The binder covered a patch of strands and adjoining loops on a DUF2807 domain-containing protein from Flavobacteriales. The strands offered a group of asparagines beside lysines, an arginine and an isoleucine, while the loops were mostly alanine and glycine.

Target sequence, possibly one domain of the full protein: MKNLFITAFTLLTAQISFAQIEKNVGDYNSLKVYDRIAVELVSSNTNKVEVSGELENEVEVVNKNGDLKIRMNAVNLLQGSKVKVKVYYKNLYDIQASQGSMIFSDDKFKSSILKLSSNEGSSIKLDVNTKKIDAKINSGAELILNGNADALTVNANSGGKFYGKTLDTENATLTTNAGGIIEAKVSESVDAKTRAGGTIDIYGNPRVKNDKKIAGGSINYKS

Starting minibinder, 91 residues: MKKIEKSIELLGVKLDLIIEGDRINIDITINKDDKLKADFSINDFDDASDKLMEELSEKLLKQFNPKETLAILQLFMAQIFEKYQEYQSMN

Structure prediction before any mutation:
């Protein structure tokens, strides 16, 4: 009788273990994250996804033709803050964060061409070594880049924010539409435009400067 | 055939947007007597959008104060650009 009670207690305490879900999802080169999910990117020789946290079993990870999508199931939409996801990638050149999601990496992200999109209050933060970056930031989202790139194109729209003061670039094309913010460091040439408001702050004292303000906005060269 | 349509209104000013084929069609009704229309190739988006925003700003300032004018310009440009990006991603 005493032994049965002690055994029951032991079994209850032994249930306090943390579980993680590992998924092998095939090859991908494009990543889309939704539903407030936070994703850490980890450079690897193996493509895989690890999911942990309170709602770890409610995360859908689907690879269709090299396009990896990570979202909550229909019952748990926008509860992705209760999970943590690690994406181990071999090669990525298209990365999108939507619906309040977050994508970051502690590694230097190396790529020839990199397409980045941050939407609907999402955030992307990367340290990069690339040749060409095409960045789009919409609907109050943000994109934070450090490192270097040869060519940079940024479109910040509807309050989108690009923070690239510590991203060394040679040539940049920078556009705000409807109240965006762009901070960029440019050494050779810049083409900057505000359309219907917005602010563009340009660091690095580029040799060639072209700028235009259409129906409002500010374009500033900073030291 | 791919087609995007959008209609929005702010402060009594209406925007009707259609993107189909390689054409963008924009109808803006400011009031019963003042309208602004644009029809252009999607390849001319930047120059056409600049011209449209300049013309729209000038017309709106005749009826609205600067704060109201900027609010209408920002809403309309945001929607035009969003739908342009959406349409380009379908191709």
């Amino acid at each position: 009788m005493k032994n049965l009670f002690i055994t029951a207690f032991t079994l209850l305490t032994a249930q306090i273990s943390f579980a993680q879900i590992e998924k092998n999802v095939g090859d991908y080169n494009s990543l889309k994250v939704y539903d407030r999910i936070a994703v850490e990117l980890v450079s690897s020789n193996t493509n895989k996804v690890e999911v942990s946290g309170e709602l770890e079993n409610e995360v859908e990870v689907v690879n269709k033709n090299g396009d990896l999508k990570i979202r909550m199931n229909a019952v748990n939409l926008l509860q992705g803050s209760k999970v943590k996801v690690k994406v181990y990638y071999k090669n990525l050149y298209d990365i999108q964060a939507s619906q309040g999601s977050m994508i970051f990496s502690d590694d230097k992200f190396k790529s020839s061409i990199l397409k980045l999109s941050s939407n609907e209050g999402s955030s992307i933060k990367l340290d990069v070594n690339t040749k060409k970056i095409d960045a789009k930031i919409n609907s109050g989202a943000e994109l934070i880049l450090n490192g270097n790139a040869d060519a940079l194109t940024v479109n910040a729209n509807s309050g989108g924010k690009f923070y690239g003061k510590t991203l060394d670039t040679e040539n940049a094309t920078l556009t705000t539409n409807a109240g965006g913010i762009i901070e960029a460091k440019v050494s050779e040439s810049v083409d900057a435009k505000t359309r219907a408001g917005g602010t563009i702050d340009i660091y690095g004292n580029p040799r060639v400067k072209n700028d235009k303000k259409i129906a409002g906005g500010s374009i500033n060269y900073k030291s | 055939m791919k087609k995007i349509e959008k209609s929005i209104e702010l402060l009594g000013v209406k925007l009707d947007l259609i993107i189909e084929g390689d054409r963008i069609n924009i109808d803006i009704t400011i009031n019963k007597d003042d309208k602004l229309k644009a029809d252009f190739s999607i390849n001319d988006f930047d120059d056409a959008s600049d011209k449209l925003m300049e013309e729209l700003s000038e017309k709106l300032l005749k009826q609205f104060n600067p704060k109201e004018t900027l609010a209408i310009l920002q809403l309309f440009m945001a929607q035009i650009f969003e739908k342009y990006q959406e349409y380009q991603s379908m191709n």

Every structure here was computed, and every effect on binding reflects a prediction model's assessment of the interface, with nothing measured.

Two binder helices made the contacts. The first faced the target's Lys193, Arg195, Lys212 and Ile214, and the second ran from the loop around Ala196 across to the asparagines. Each variant was made from the running best and compared with it.

The first variant was Gln74His, in the binder's second helix. Gln74 lay against the target's Ala178 and Ala196 and hydrogen-bonded to the Ala196 backbone. The variant was predicted to bind more weakly than the starting design. Histidine kept the hydrogen bond and the Ala178 contact but no longer packed against Ala196, so a rigid ring may have fitted these loops less well than flexible glutamine.

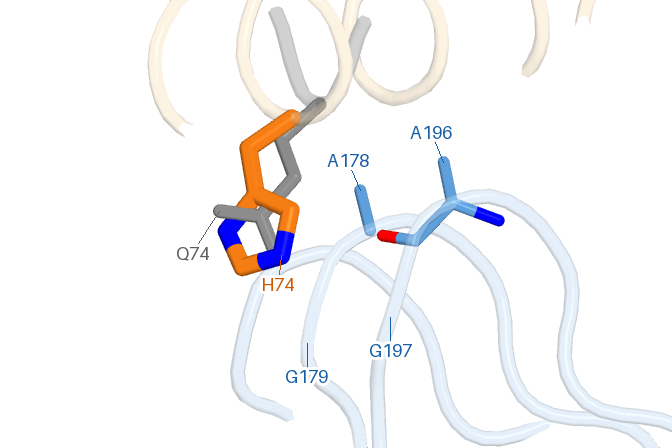
Gln74His near the target's Ala178 and Ala196, with the old side chain in gray, the new one in orange and target residues in blue. Each close-up shows one of several predicted models, with close polar atoms joined by dashes; a bond that most other predictions lack is treated as absent in the text.

Phe81Tyr added a hydroxyl to a binder ring that rested on the target's Asn155, Asn157 and Asn177. By the model, this variant was more likely to bind, and it became the running best. Tyrosine touched Asn157 and Asn177, giving up Asn155. No new hydrogen bond appeared, but a polar group plausibly suited the surrounding amides better than a purely hydrophobic ring.

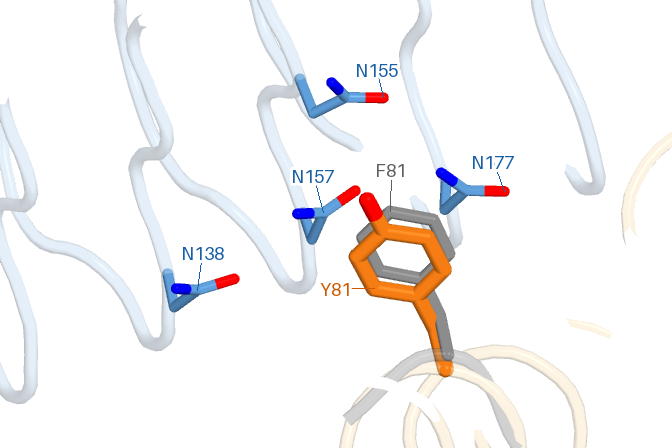
Phe81Tyr among the target's Asn138, Asn155, Asn157 and Asn177.

Tyr81Thr then replaced that ring, which lay on Asn157 and Asn177, with a much smaller side chain. It scored about level with the running best, and tyrosine stayed. Threonine reached only Asn157, while the binder's Met77 picked up Asn177. Since both residues carry a hydroxyl, polarity may have mattered more here than size.

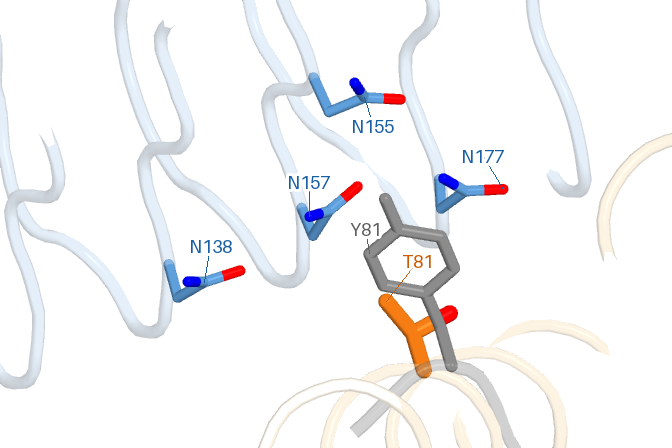
Tyr81Thr beside the target's Asn155, Asn157 and Asn177.

Met77Phe altered a residue in the second helix that packed against the target's Arg195 and Ala196. Predicted binding was far weaker. Phenylalanine kept Arg195 but traded Ala196 for Asn177. In the binder's first helix, Ser49 and Met53 came away from Arg195, and Asp46 lost a backbone hydrogen bond with it. The bulky ring probably disturbed how both helices sat around the arginine.

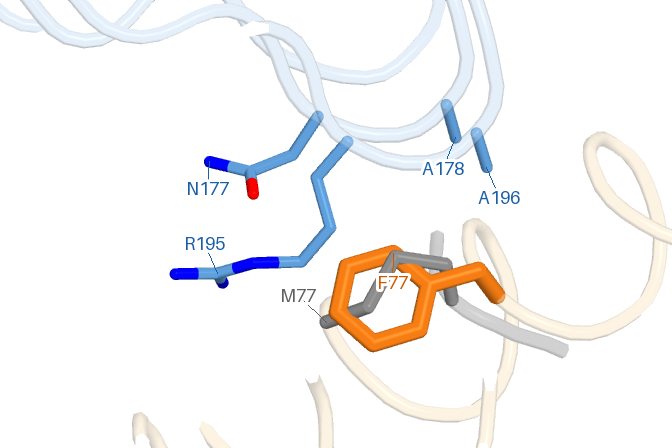
Met77Phe with the target's Asn177, Ala178, Arg195 and Ala196.

Next came Leu70Met, earlier in the second helix, where leucine only grazed the target's Ala196, Gly197 and Ala215. This variant scored above the running best and took its place. Methionine settled against Gly197. Glycine leaves the backbone exposed, and a longer, unbranched side chain could presumably reach that surface more easily.

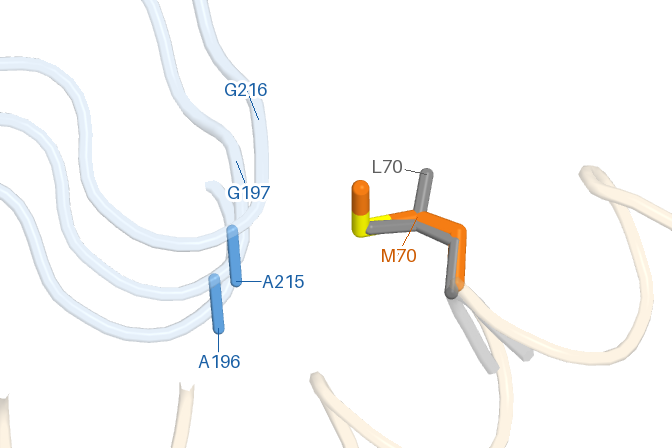
Leu70Met by the target's Ala196, Gly197, Ala215 and Gly216.

Ser49Ile put a larger, hydrophobic residue in the binder's first helix, where serine touched the target's Arg195. The model found it about as likely to bind, and it was not kept. Isoleucine still met Arg195, and Met77 gained the target's Ala178. However, Met53 left Arg195, and Asp46 lost its Lys193 salt bridge and its backbone hydrogen bond with Arg195. Those particular contacts were evidently dispensable in this setting.

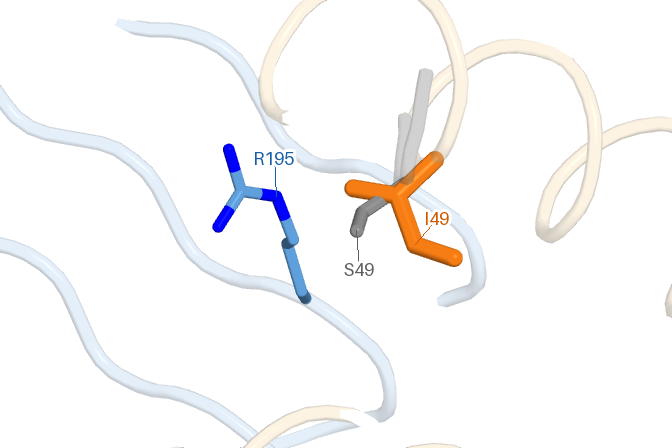
Ser49Ile next to the target's Arg195.

Met77Ile returned to the binder methionine lying on Arg195 and Ala196. The variant scored below the running best. Isoleucine contacted the target's Asn177, Ala178 and Arg195 but missed Ala196, as phenylalanine had. Asp46 lost the Lys193 salt bridge and the backbone hydrogen bond, and Ser49 left Arg195. Because Ser49Ile had tolerated similar losses, the likelier cause was local: neither a branched side chain nor a ring reproduced methionine's fit against Ala196.

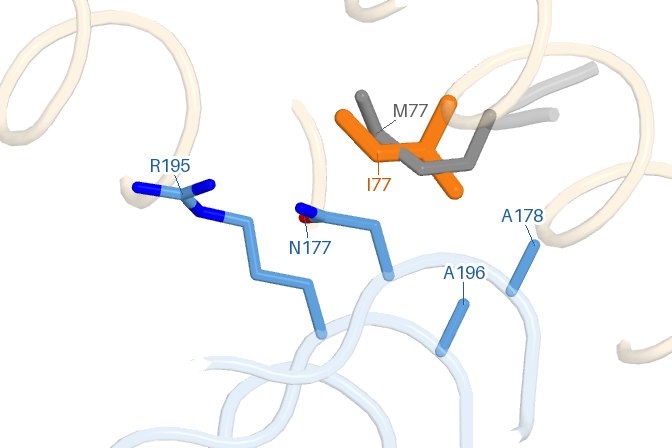
Met77Ile with the target's Asn177, Ala178, Arg195 and Ala196.

Ser7Thr lay in the binder's first strand, where serine had no stable contact with the target. Predicted binding was essentially unchanged, and serine was retained. Threonine generally suits strands, but it made no lasting contact either.

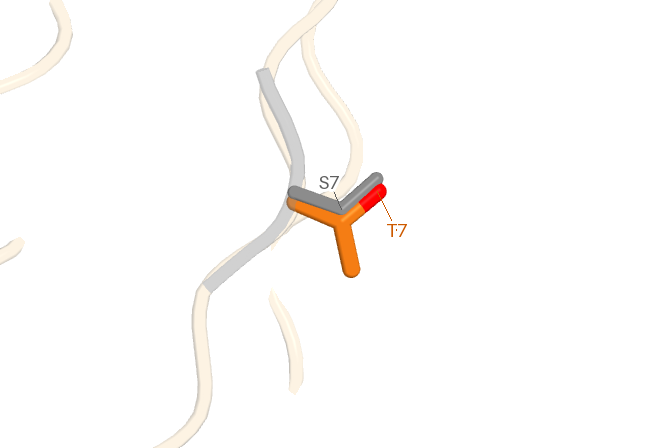
Ser7Thr, with no target residue near enough to be drawn.

Ser49Ala removed the hydroxyl from the binder serine beside Arg195. It scored on a par with the running best and was not carried forward. Alanine still touched Arg195, and farther off the binder's Gln85 hydrogen-bonded to the target's Asn138. With serine, isoleucine and alanine all comparable, this position seemed to need neither a hydroxyl nor a particular size.

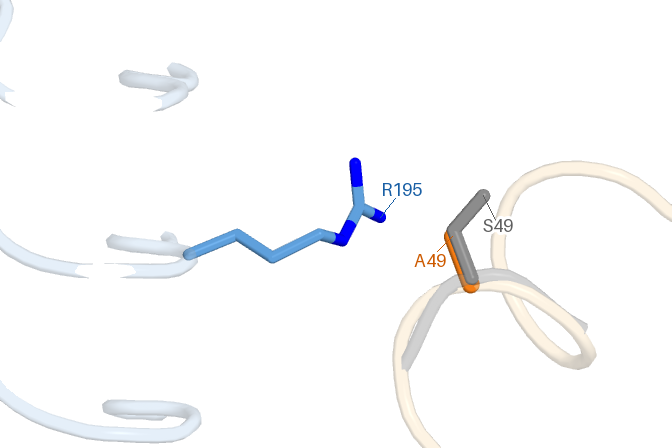
Ser49Ala next to the target's Arg195.

Leu10Thr made a position in the binder's first strand more polar, replacing a leucine that had no consistent target contact. By the model, binding was about equally likely, so leucine remained. Threonine also stayed clear of the target, which probably explained the indifference.

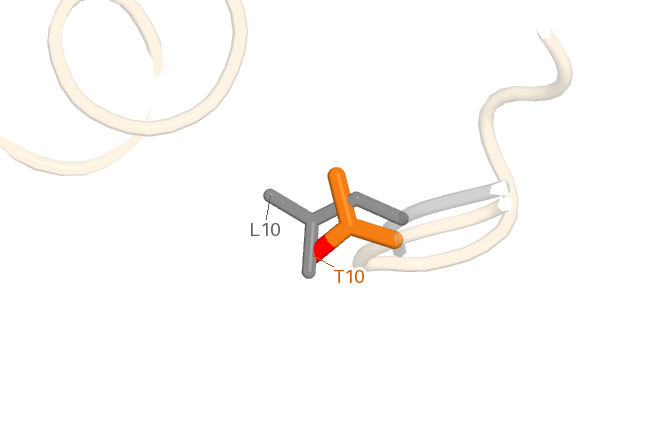
Leu10Thr, with no target residue within drawing range.

Asp50Lys reversed a charge in the first helix. The binder's Asp50 packed against the target's Lys193 and Ile214 and formed salt bridges with Lys193 and Arg195. The variant was far less likely to bind, by the model, which could not place it on the target with confidence. That left no reliable contacts to examine, but lysine would be expected to replace the attraction to those positive residues with repulsion.

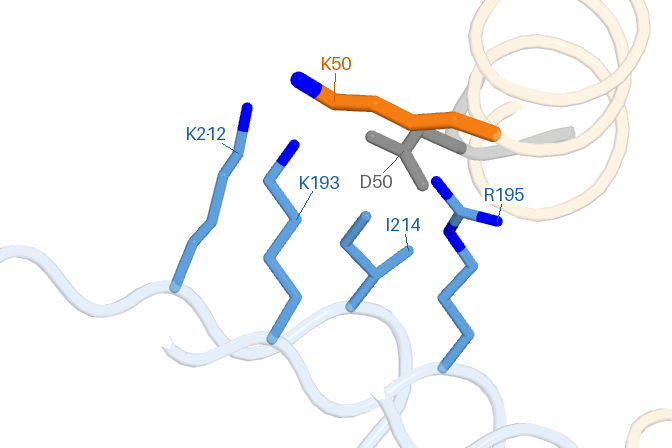
Asp50Lys near the target's Lys193, Arg195, Lys212 and Ile214.

Asp46Phe changed the binder aspartate one helical turn earlier, which had salt bridges to Lys193 and Arg195 and a backbone hydrogen bond with Arg195. It scored far below the running best. Phenylalanine packed against Arg195 without any of those polar bonds. Asp50 shifted its packing from Lys193 to Arg195, and Ser49 and Met53 lost the arginine. Earlier variants had spared the Arg195 salt bridge, so losing that charge pair probably mattered, though the ring's bulk may have contributed.

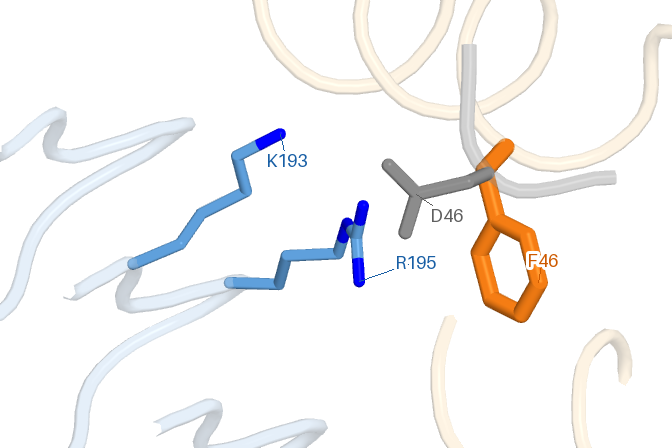
Asp46Phe facing the target's Lys193 and Arg195.

Tyr81Thr was tried again, now with Met70 in the binder and with tyrosine still lying on the target's Asn157 and Asn177. Predicted binding once more held about steady, and tyrosine was kept. Threonine touched Asn157, Met77 took up Asn177, and Gln85 hydrogen-bonded to Asn138. Neighboring binder residues may have made up for the missing ring.

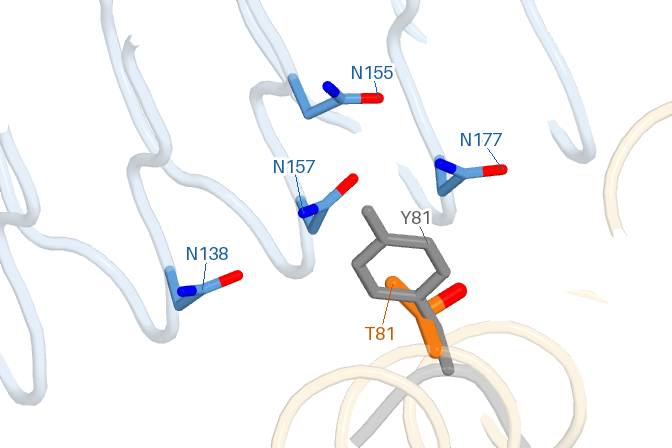
Tyr81Thr in the Met70 background, with the target's Asn138, Asn157 and Asn177.

Ala78Ser added a hydroxyl in the second helix, where alanine just brushed the target's Ser158 and Ala178. The variant scored much the same as the running best and was not adopted. Serine did form a hydrogen bond with Ser158, but such a bond can yield little when it merely replaces bonds to water.

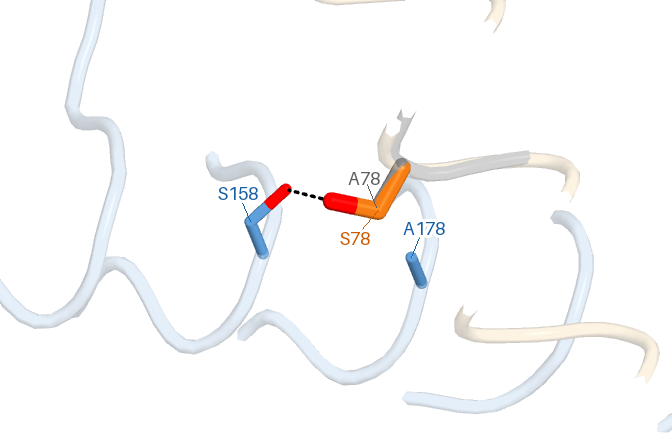
Ala78Ser beside the target's Ser158 and Ala178.

Met53Ile put a branched side chain in the first helix, where methionine rested on the target's Arg195. It was predicted to bind about as tightly, and methionine stayed. Isoleucine touched both Arg195 and Ile214. Elsewhere, Met77 reached Asn177, Tyr81 hydrogen-bonded to Asn155 and Gln85 to Asn138, while Asp46 lost its Lys193 salt bridge. The contacts did not explain why these gains brought no advantage.

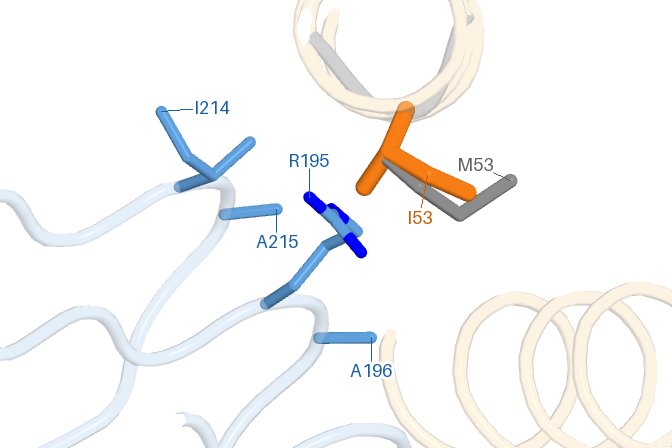
Met53Ile near the target's Arg195 and Ile214.

The best design overall was therefore Leu70Met + Phe81Tyr. It scored above the start, and its interface was predicted with confidence.

Final sequence: MKKIEKSIELLGVKLDLIIEGDRINIDITINKDDKLKADFSINDFDDASDKLMEELSEKLLKQFNPKETMAILQLFMAQIYEKYQEYQSMN

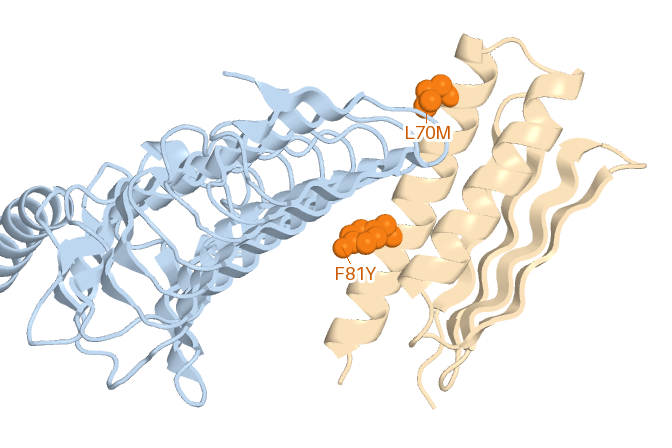
The final complex, with the target in pale blue, the binder in pale orange and the Leu70Met + Phe81Tyr side chains as orange spheres.

For this target, the predictions favored acidic residues at binder positions 46 and 50, paired with the target's Lys193 and Arg195. On the second helix they favored slender, flexible side chains against the alanine and glycine loops: Met70 on Gly197, Gln74 hydrogen-bonded to the Ala196 backbone, and Met77 across Arg195 and Ala196. Over the asparagines, position 81 did well with a hydroxyl-bearing residue, either tyrosine or threonine.

Binder positions 49, 53 and 78 tolerated the mutations tried, as did 7 and 10 away from the interface, and Glu54, which lay on the target's Ile214, went untested. The predictions argued against histidine at 74 and isoleucine at 77, and most strongly against a positive charge at 50 or phenylalanine at 46 or 77.